# Editing an antibody Fv against the UEV domain of Arabidopsis ELC

The starting design is an antibody Fv set against helices and strands of the UEV domain of *Arabidopsis thaliana* protein ELC. All structures and binding changes described here are computed, not observed.

Target: ALSQRGPSSVPYEESNKWLIRQHLLNLISSYPSLEPKTASFMHNDGRSVNLLQADGTIPMPFHGVTYNIPVIIWLLESYPRHPPCVYVNPTADMIIKRPHAHVTPSGLVSLPYLQNWVYPSSNLVDLVSDLSAAFARDPPLYSRR

Starting design: VH: QVQLQESGPGLVKPSETLSLTCTVSGFSVSFSFWHWVRQAPGKGLEWLGVIFFAGLILYNTPFTSRLTISVDTSKNQFSLKLSSVTAADTAVYYCARERRGGFAHWGQGTLVTVSS VL: EIVLTQSPDFQSVTPKEKVTITCRASQSVGTNLHWYQQKPDQSPKLLIKHASELQSGIPSRFSGSGSGTDFTLTINSLEAEDAATYYCQQDSSFQVTFGQGTKLEIK

Predicted starting complex, target first:
Amino acid sequence: ALSQRGPSSVPYEESNKWLIRQHLLNLISSYPSLEPKTASFMHNDGRSVNLLQADGTIPMPFHGVTYNIPVIIWLLESYPRHPPCVYVNPTADMIIKRPHAHVTPSGLVSLPYLQNWVYPSSNLVDLVSDLSAAFARDPPLYSRR
Amino acid sequence: QVQLQESGPGLVKPSETLSLTCTVSGFSVSFSFWHWVRQAPGKGLEWLGVIFFAGLILYNTPFTSRLTISVDTSKNQFSLKLSSVTAADTAVYYCARERRGGFAHWGQGTLVTVSS
Amino acid sequence: EIVLTQSPDFQSVTPKEKVTITCRASQSVGTNLHWYQQKPDQSPKLLIKHASELQSGIPSRFSGSGSGTDFTLTINSLEAEDAATYYCQQDSSFQVTFGQGTKLEIK
Repeated sequence: ALSQRGPSSVPYEESNKWLIRQHLLNLISSYPSLEPKTASFMHNDGRSVNLLQADGTIPMPFHGVTYNIPVIIWLLESYPRHPPCVYVNPTADMIIKRPHAHVTPSGLVSLPYLQNWVYPSSNLVDLVSDLSAAFARDPPLYSRR
Repeated sequence: QVQLQESGPGLVKPSETLSLTCTVSGFSVSFSFWHWVRQAPGKGLEWLGVIFFAGLILYNTPFTSRLTISVDTSKNQFSLKLSSVTAADTAVYYCARERRGGFAHWGQGTLVTVSS
Repeated sequence: EIVLTQSPDFQSVTPKEKVTITCRASQSVGTNLHWYQQKPDQSPKLLIKHASELQSGIPSRFSGSGSGTDFTLTINSLEAEDAATYYCQQDSSFQVTFGQGTKLEIK
């Protein structure tokens, strides 16, 4: 298996690595059910690259109960200058709601916060806060029978 | 609870490569921020570098040409190699975990002596 | 590189006295400054993070203050077991740096 060792194993600019570190530290402080790691990401043109992701759940308060919505947040090559790519990541027991204002059938997330991303002020904590609020108004997943 | 333990040879000859391993228990090495820090006898603490999330690495500037930090997820370990050592590299070497800033968990340290 | 300069380098103190250690950064680190205690032949122990956040298990006689470039660690009523070397550390930039250390001894 290929090692992900060394400073060139992921494609981020050296000048951005400390800010990426701070964004991820702040994220796990606020949302400890998200776990950063590396994984292989395939772009639409078929190229694969090792990228950082935050994988886990975000809270969705709904009628006095907090549900845990599985998501993957991918930090693309130009992060943080450009926004992350976010997916809802249903388990085998879950179905993506169709239609949904913010989630495609493939699970891709669309939000104004992502569309209006501003370097250097936009961040993962505010993103997840907005996403959690959007999902609380219109849940993206429901259980399979 | 997270525990860290350094291991490796205590004596290294000049010009050779110093190689150390930090074994992590109680937490996966794939997640979090893993640092190397050293302390020459009677001197202060010197940061060497960090690996986080098994892929993102930053080195202290004086060490960028000689230092390699790596991770072995199957053994839950991360490692340090420092090439072309001299007597100035004699130090106690610590591994440490960063938790929301600052180093909350440290190994016990291992002395490495560089001597002919 | 952000240089952290501690004062004093060394201080001999009497138990029950108040001790103040300063750390000055060569450029602003915001509140990204942390304090450690290190006793002889032991690993450093994190006392305070983010300038003022006292860590679990650390006695309340320890406190930290400051932001930007000027930071202070205070021990309000020194105990004999507080004899140690103290370090400040910043992580606001590409490079983590430590101060040179302040050694406290008991008179």

Numbering is sequential along each chain. Light Asp91, Ser93, Phe94 and Val96 surround target Trp18, which heavy Leu58 also touches. Target Arg21 forms salt bridges with heavy Glu98 and light Asp91 and lies against heavy Phe33 and Phe52. Heavy Phe31 and Phe53 reach the target's strands.

## 1. Heavy Phe52Glu and Glu98Tyr, light Asp91Trp

All three original residues contact target Arg21. The model predicts essentially unaltered binding, and the starting design remains the parent, the running best from which each mutant is made. The mutant cannot be placed reliably, so contacts cannot explain the tie.

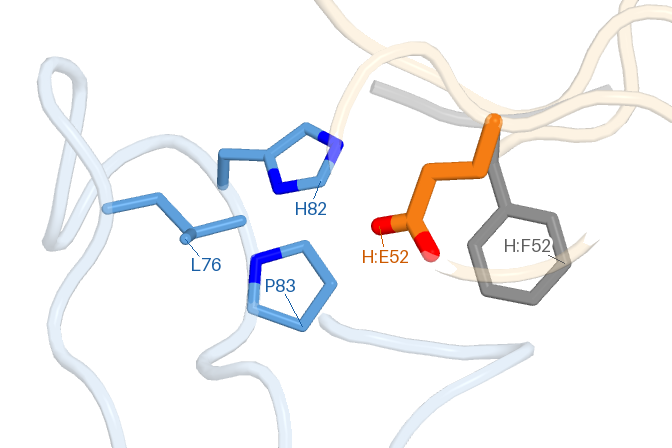
Heavy Phe52Glu, with the parent overlaid on the mutant's pose, shows the old side chain in gray, the new in orange and target Leu76, His82 and Pro83 in blue. Dashes in these pictures mark polar contacts in a single prediction; the text goes by what most predictions agree on, which may be fewer bonds.

## 2. Heavy Phe53Leu, light Phe94Pro

Heavy Phe53 touches target Leu24, Pro36, Lys37 and Leu52; light Phe94 touches target Ser15 and Trp18. Predicted binding rises, and this mutant becomes the parent. The leucine keeps target Pro36 and Leu52, and the proline keeps target Trp18. These reduced contacts do not explain the gain, and neither edit can be credited alone.

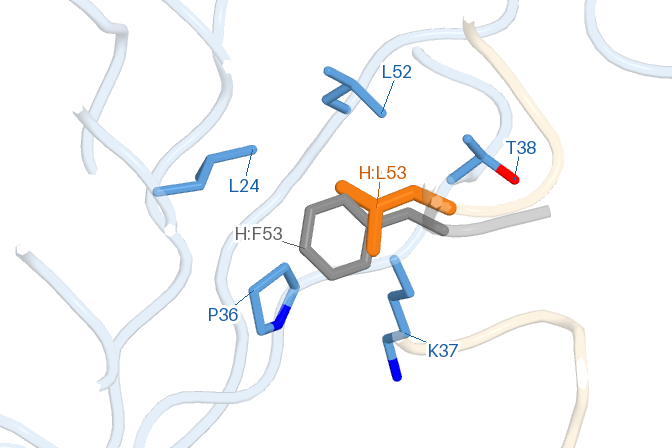
Heavy Phe53Leu is shown with target Leu24, Pro36, Lys37 and Leu52.

## 3. Heavy Gly55Ser

This CDR-H2 glycine only grazes target Ser8, Val10 and Thr38. With serine, the Fv is expected to bind far better than the parent, and the edit is carried forward. Serine packs against all three and hydrogen-bonds to target Thr38. Heavy Ala54 gains a backbone hydrogen bond with target Ser8, and heavy Ile57 meets target Pro7. The small polar side chain probably fills a gap between the target's loop and strand, seating its neighbours too.

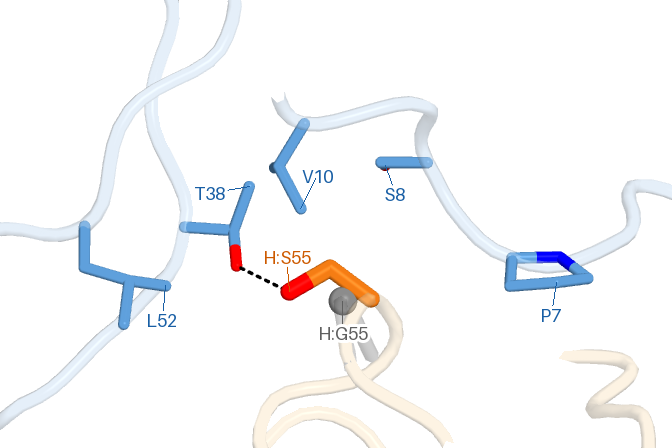
Heavy Gly55Ser is shown with target Ser8, Val10 and Thr38.

## 4. Heavy Leu58Ile and Arg100Ile, light Ser92Asn

Heavy Leu58 lies against target Lys17 and Trp18, heavy Arg100 hydrogen-bonds to target Ser29, and light Ser92 brushes target Trp18. The model returns improved binding, making this the parent. Both isoleucines retain their predecessors' packing partners, the hydrogen bond disappears, and the asparagine stays peripheral. The contacts offer no clear reason for the gain.

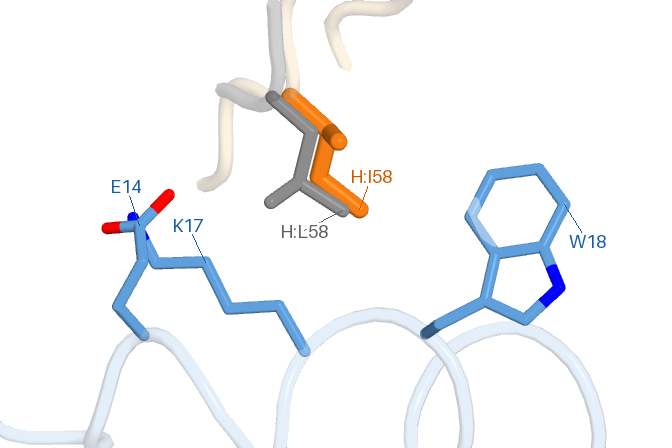
Heavy Leu58Ile is shown with target Glu14, Lys17 and Trp18.

## 5. Heavy Arg99Tyr

This CDR-H3 arginine scarcely reaches target Leu25. Computed binding holds level, and the parent stays. Tyrosine rests on target Ile28, while framework contacts shift: heavy Thr73 gains target Gln4 and heavy Val71 loses target Pro7. These changes may offset one another.

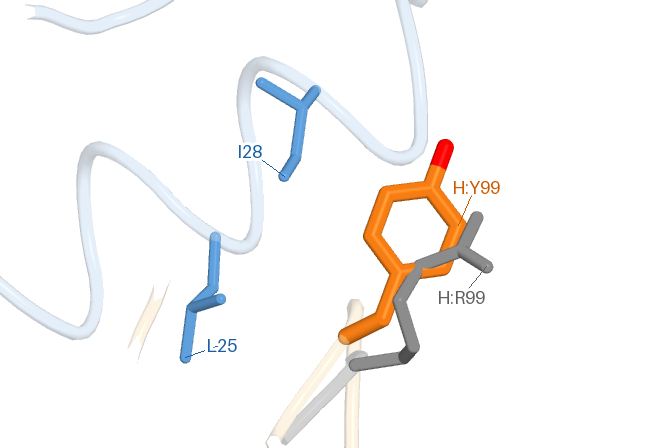
Heavy Arg99Tyr is shown with target Leu25 and Ile28.

## 6. Heavy Leu53Tyr and Ser55Gln

Heavy Leu53 now touches target Pro36, Lys37 and Leu52, and heavy Ser55 hydrogen-bonds to target Thr38. The mutant is predicted to rank below the parent. Tyrosine trades target Lys37 for Leu24. Glutamine keeps the hydrogen bond, but heavy Ala54, Leu56 and Ile57 each lose a contact, suggesting that the added bulk displaces CDR-H2.

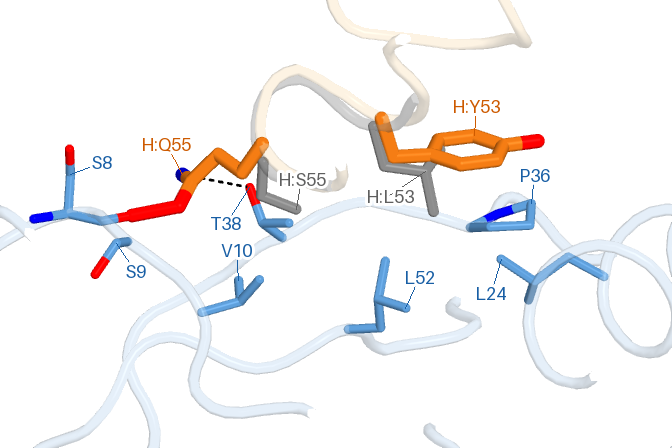
Heavy Ser55Gln and Leu53Tyr are shown with target Ser8, Leu24, Pro36 and Thr38.

## 7. Heavy Phe31Thr, Leu53Phe and Ser55Gly

Heavy Phe31 covers target Glu35 and Lys37; the other edits restore starting residues beside target Thr38. The model predicts greatly impaired binding. Threonine only skims target Glu35, phenylalanine regains target Leu24, and glycine surrenders serine's packing and its bond to target Thr38. Given mutant 3, losing serine is probably a major cause.

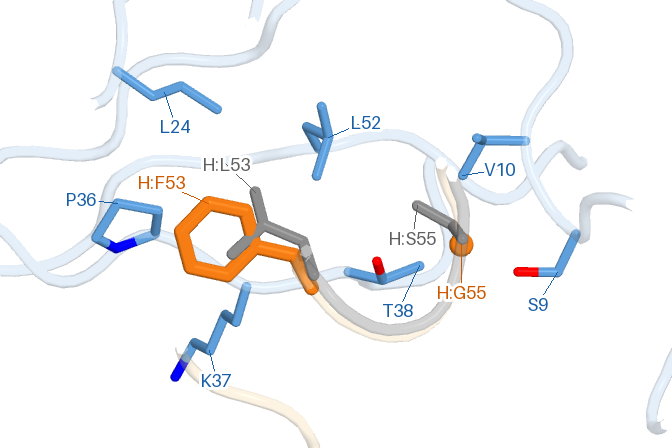
Heavy Leu53Phe and Ser55Gly are shown with target Val10, Leu24, Pro36 and Thr38.

## 8. Heavy Ser55Leu, Leu56Trp and Glu98Leu

Heavy Ser55 bonds to target Thr38, heavy Leu56 sits among target Val10, Lys17 and Leu52, and heavy Glu98 pairs with target Arg21. Modelled binding falls steeply. No dependable pose emerges, so crowding in CDR-H2 and removal of the salt bridge are only possible explanations.

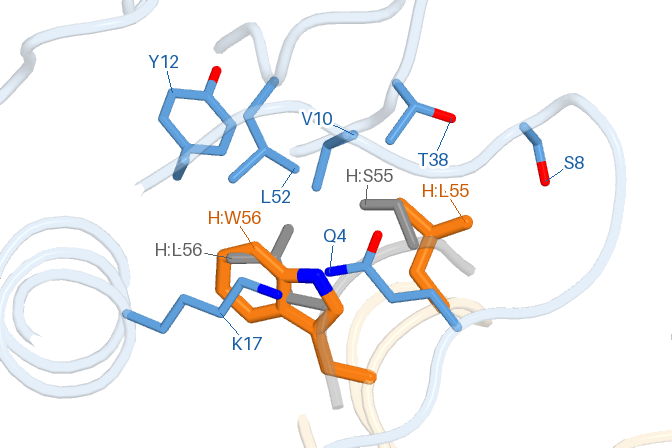
Heavy Leu56Trp and Ser55Leu are shown with target Val10, Lys17, Thr38 and Leu52.

## 9. Heavy Ala54Val and Ile57Gln, light Asp91Leu

The original residues contact target Ser8, Pro7, and both Trp18 and Arg21, respectively. The mutant is expected to rank alongside the parent. Valine makes no lasting contact, glutamine's backbone bonds to target Lys17, and leucine keeps the backbone bond to target Trp18. The light-chain salt bridge appears dispensable, unless its loss is compensated.

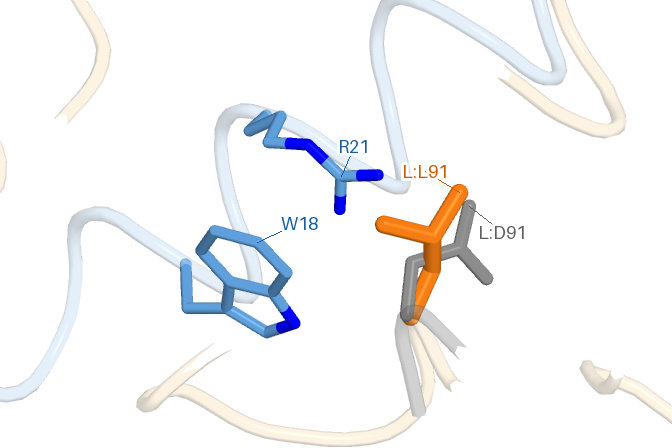
Light Asp91Leu is shown with target Trp18 and Arg21.

## 10. Heavy Phe31Arg

This CDR-H1 ring lies over target Glu35 and Lys37. The model reports about the same binding. Arginine keeps both contacts and forms a salt bridge with the glutamate, but repulsion from the neighbouring lysine may cancel the benefit.

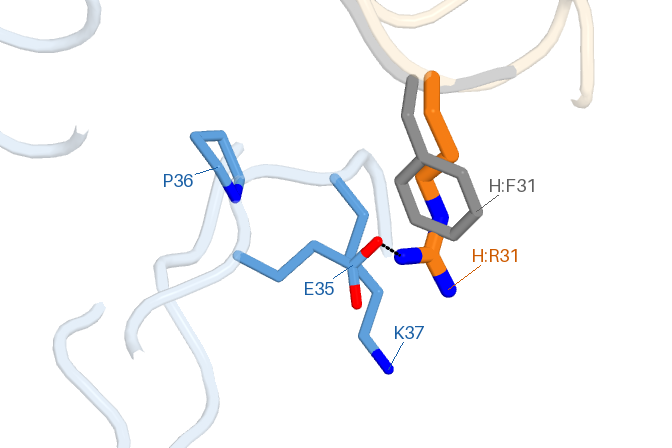
Heavy Phe31Arg is shown with target Glu35, Pro36 and Lys37.

## 11. Heavy Ala54Tyr

The alanine shares a backbone hydrogen bond with target Ser8. Predicted binding drops sharply. Tyrosine bonds instead to target Gly6 through its backbone and leans on target Pro7 and Ser8. The pose shifts, separating heavy Phe52 from target Arg21 and breaking heavy Leu53's backbone bond to target Thr38. The ring apparently fits only at the expense of contacts elsewhere.

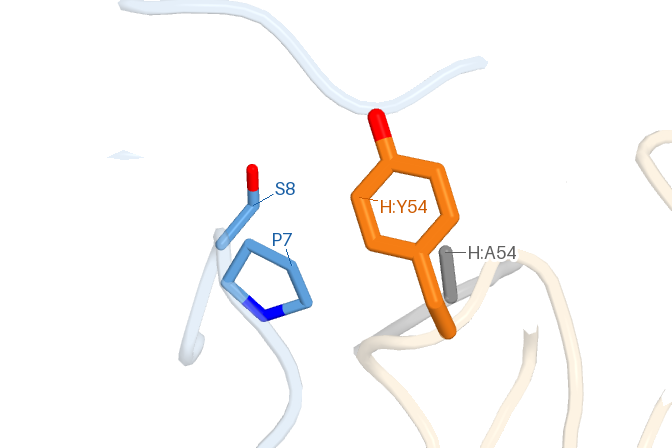
Heavy Ala54Tyr is shown with target Pro7 and Ser8.

## 12. Heavy Phe31Gly, Phe52Ile and Ser55Val

Heavy Phe31 touches target Glu35 and Lys37, heavy Phe52 touches target Arg21, and heavy Ser55 bonds to target Thr38. The model ranks this mutant below the parent. Isoleucine preserves its contact, but glycine loses the ring's packing, and valine packs without hydrogen bonding. Either loss could contribute.

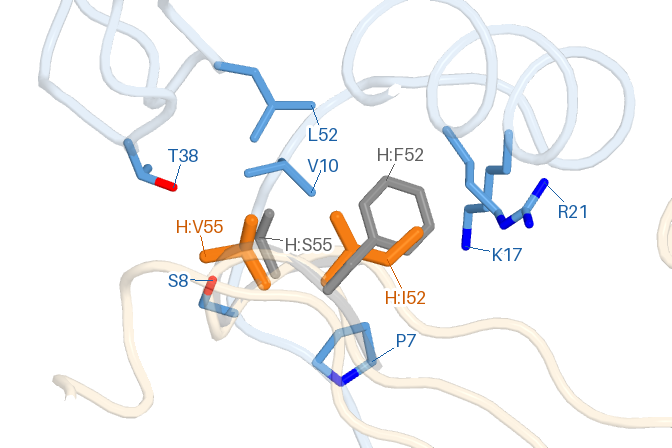
Heavy Ser55Val and Phe52Ile are shown with target Val10, Arg21 and Thr38.

## 13. Heavy Phe52Ile, Ser55Asp and Gly101Ala

The phenylalanine meets target Arg21 and the serine target Thr38; the glycine has no stable partner. Binding is computed to be roughly unaltered. Isoleucine again preserves its contact, alanine stays unengaged, and aspartate hydrogen-bonds to target Ser9 and Thr38. Another short polar residue thus seems able to stand in for serine.

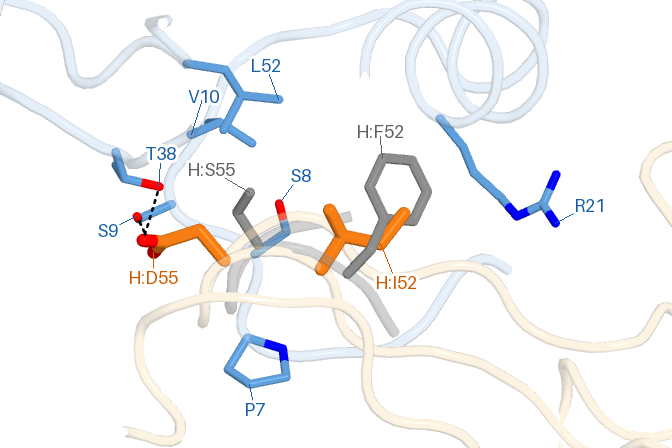
Heavy Ser55Asp and Phe52Ile are shown with target Ser9, Arg21 and Thr38.

## 14. Heavy Phe31Thr and Ile57Val

The phenylalanine contacts target Glu35 and Lys37, the isoleucine target Pro7. Modelled binding moves little either way. Threonine retains target Glu35, and valine's backbone bonds to target Lys17. This tolerance suggests that threonine is not the main liability in mutant 7.

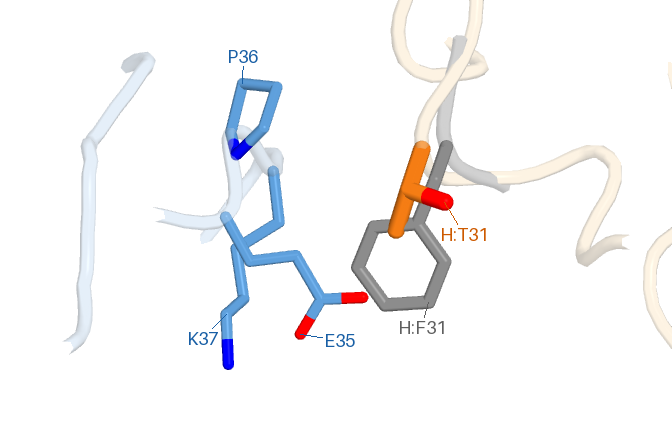
Heavy Phe31Thr is shown with target Glu35, Pro36 and Lys37.

## 15. Heavy Ala54His and Ile100Val, light Pro94Val

The original residues contact target Ser8, Ser29 and Trp18, respectively. The mutant is predicted to rank far below the parent. Both valines keep their partners, but histidine engages target Gln4, Arg5 and Gly6, while heavy Ser55 loses its packing against target Ser8 and Val10. As with tyrosine, a ring at heavy position 54 probably unseats CDR-H2.

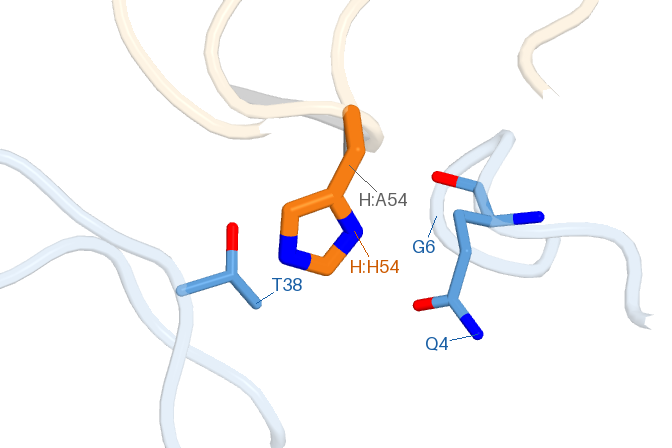
Heavy Ala54His is shown with target Gln4, Gly6 and Thr38.

## 16. Heavy Phe52Tyr, light Asp91Val

Both original side chains engage target Arg21. The model indicates little change in binding, and the parent stays. Tyrosine hydrogen-bonds to the backbone of target Lys17 and Arg21 and touches target Ile20, perhaps balancing the lost salt bridge. Valine keeps the backbone bond to target Trp18.

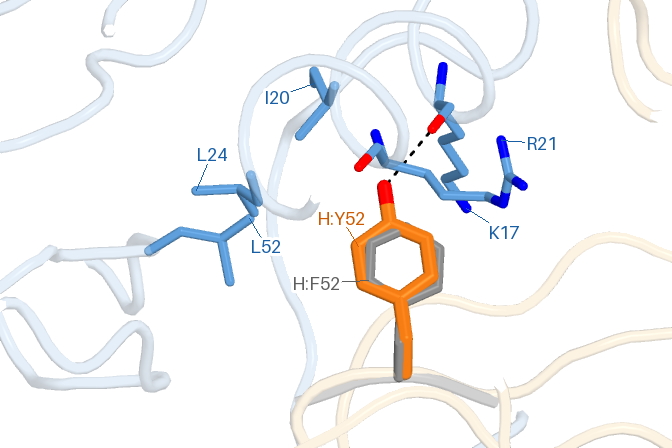
Heavy Phe52Tyr is shown with target Lys17, Ile20 and Arg21.

## The final design and what the target favors

The best design is mutant 4, carrying heavy Phe53Leu, Gly55Ser, Leu58Ile and Arg100Ile with light Ser92Asn and Phe94Pro. Its interface is confidently modelled, and its predicted binding far exceeds that of the starting design.

Final design: VH: QVQLQESGPGLVKPSETLSLTCTVSGFSVSFSFWHWVRQAPGKGLEWLGVIFLASLIIYNTPFTSRLTISVDTSKNQFSLKLSSVTAADTAVYYCARERIGGFAHWGQGTLVTVSS VL: EIVLTQSPDFQSVTPKEKVTITCRASQSVGTNLHWYQQKPDQSPKLLIKHASELQSGIPSRFSGSGSGTDFTLTINSLEAEDAATYYCQQDNSPQVTFGQGTKLEIK

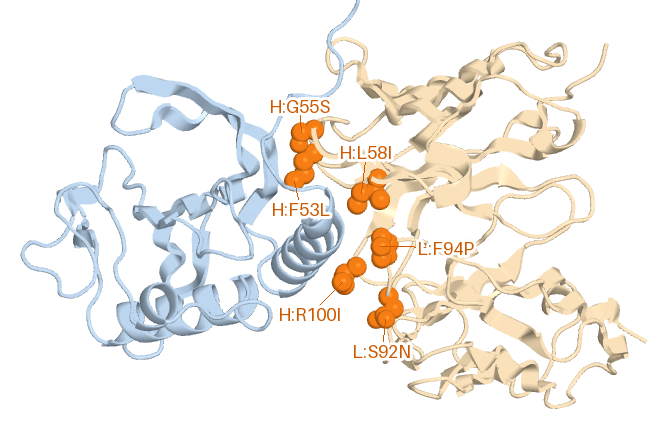
The final complex shows the target in pale blue, the Fv in pale orange and side chains that differ from the start as orange spheres.

The predictions chiefly favor a compact CDR-H2 fitted against target Ser8, Val10 and Thr38. Heavy position 55 prefers a short hydrogen-bonding side chain: serine gives the only gain traceable to one edit, aspartate is tolerated, and combinations introducing glycine, valine, leucine or glutamine fare worse. Heavy position 54 favors a small residue, alanine or possibly valine. Size seems to matter more there than the backbone bond to target Ser8, which several neutral mutants lose.

Around this loop, the favored design places heavy Leu53 and Leu56 against target Leu52, and surrounds target Trp18 with hydrophobic heavy Trp47 and Ile58 and light Pro94 and Val96. Target Arg21 meets heavy Phe33, Phe52 and Glu98. Keeping that acid seems prudent, since both mutants lacking it have uncertain poses, although neither isolates it. Heavy positions 31 and 52 and light position 91 are more permissive. The predictions argue against rings at heavy position 54, bulky or nonpolar residues at heavy position 55, and new contacts gained by dislodging CDR-H2.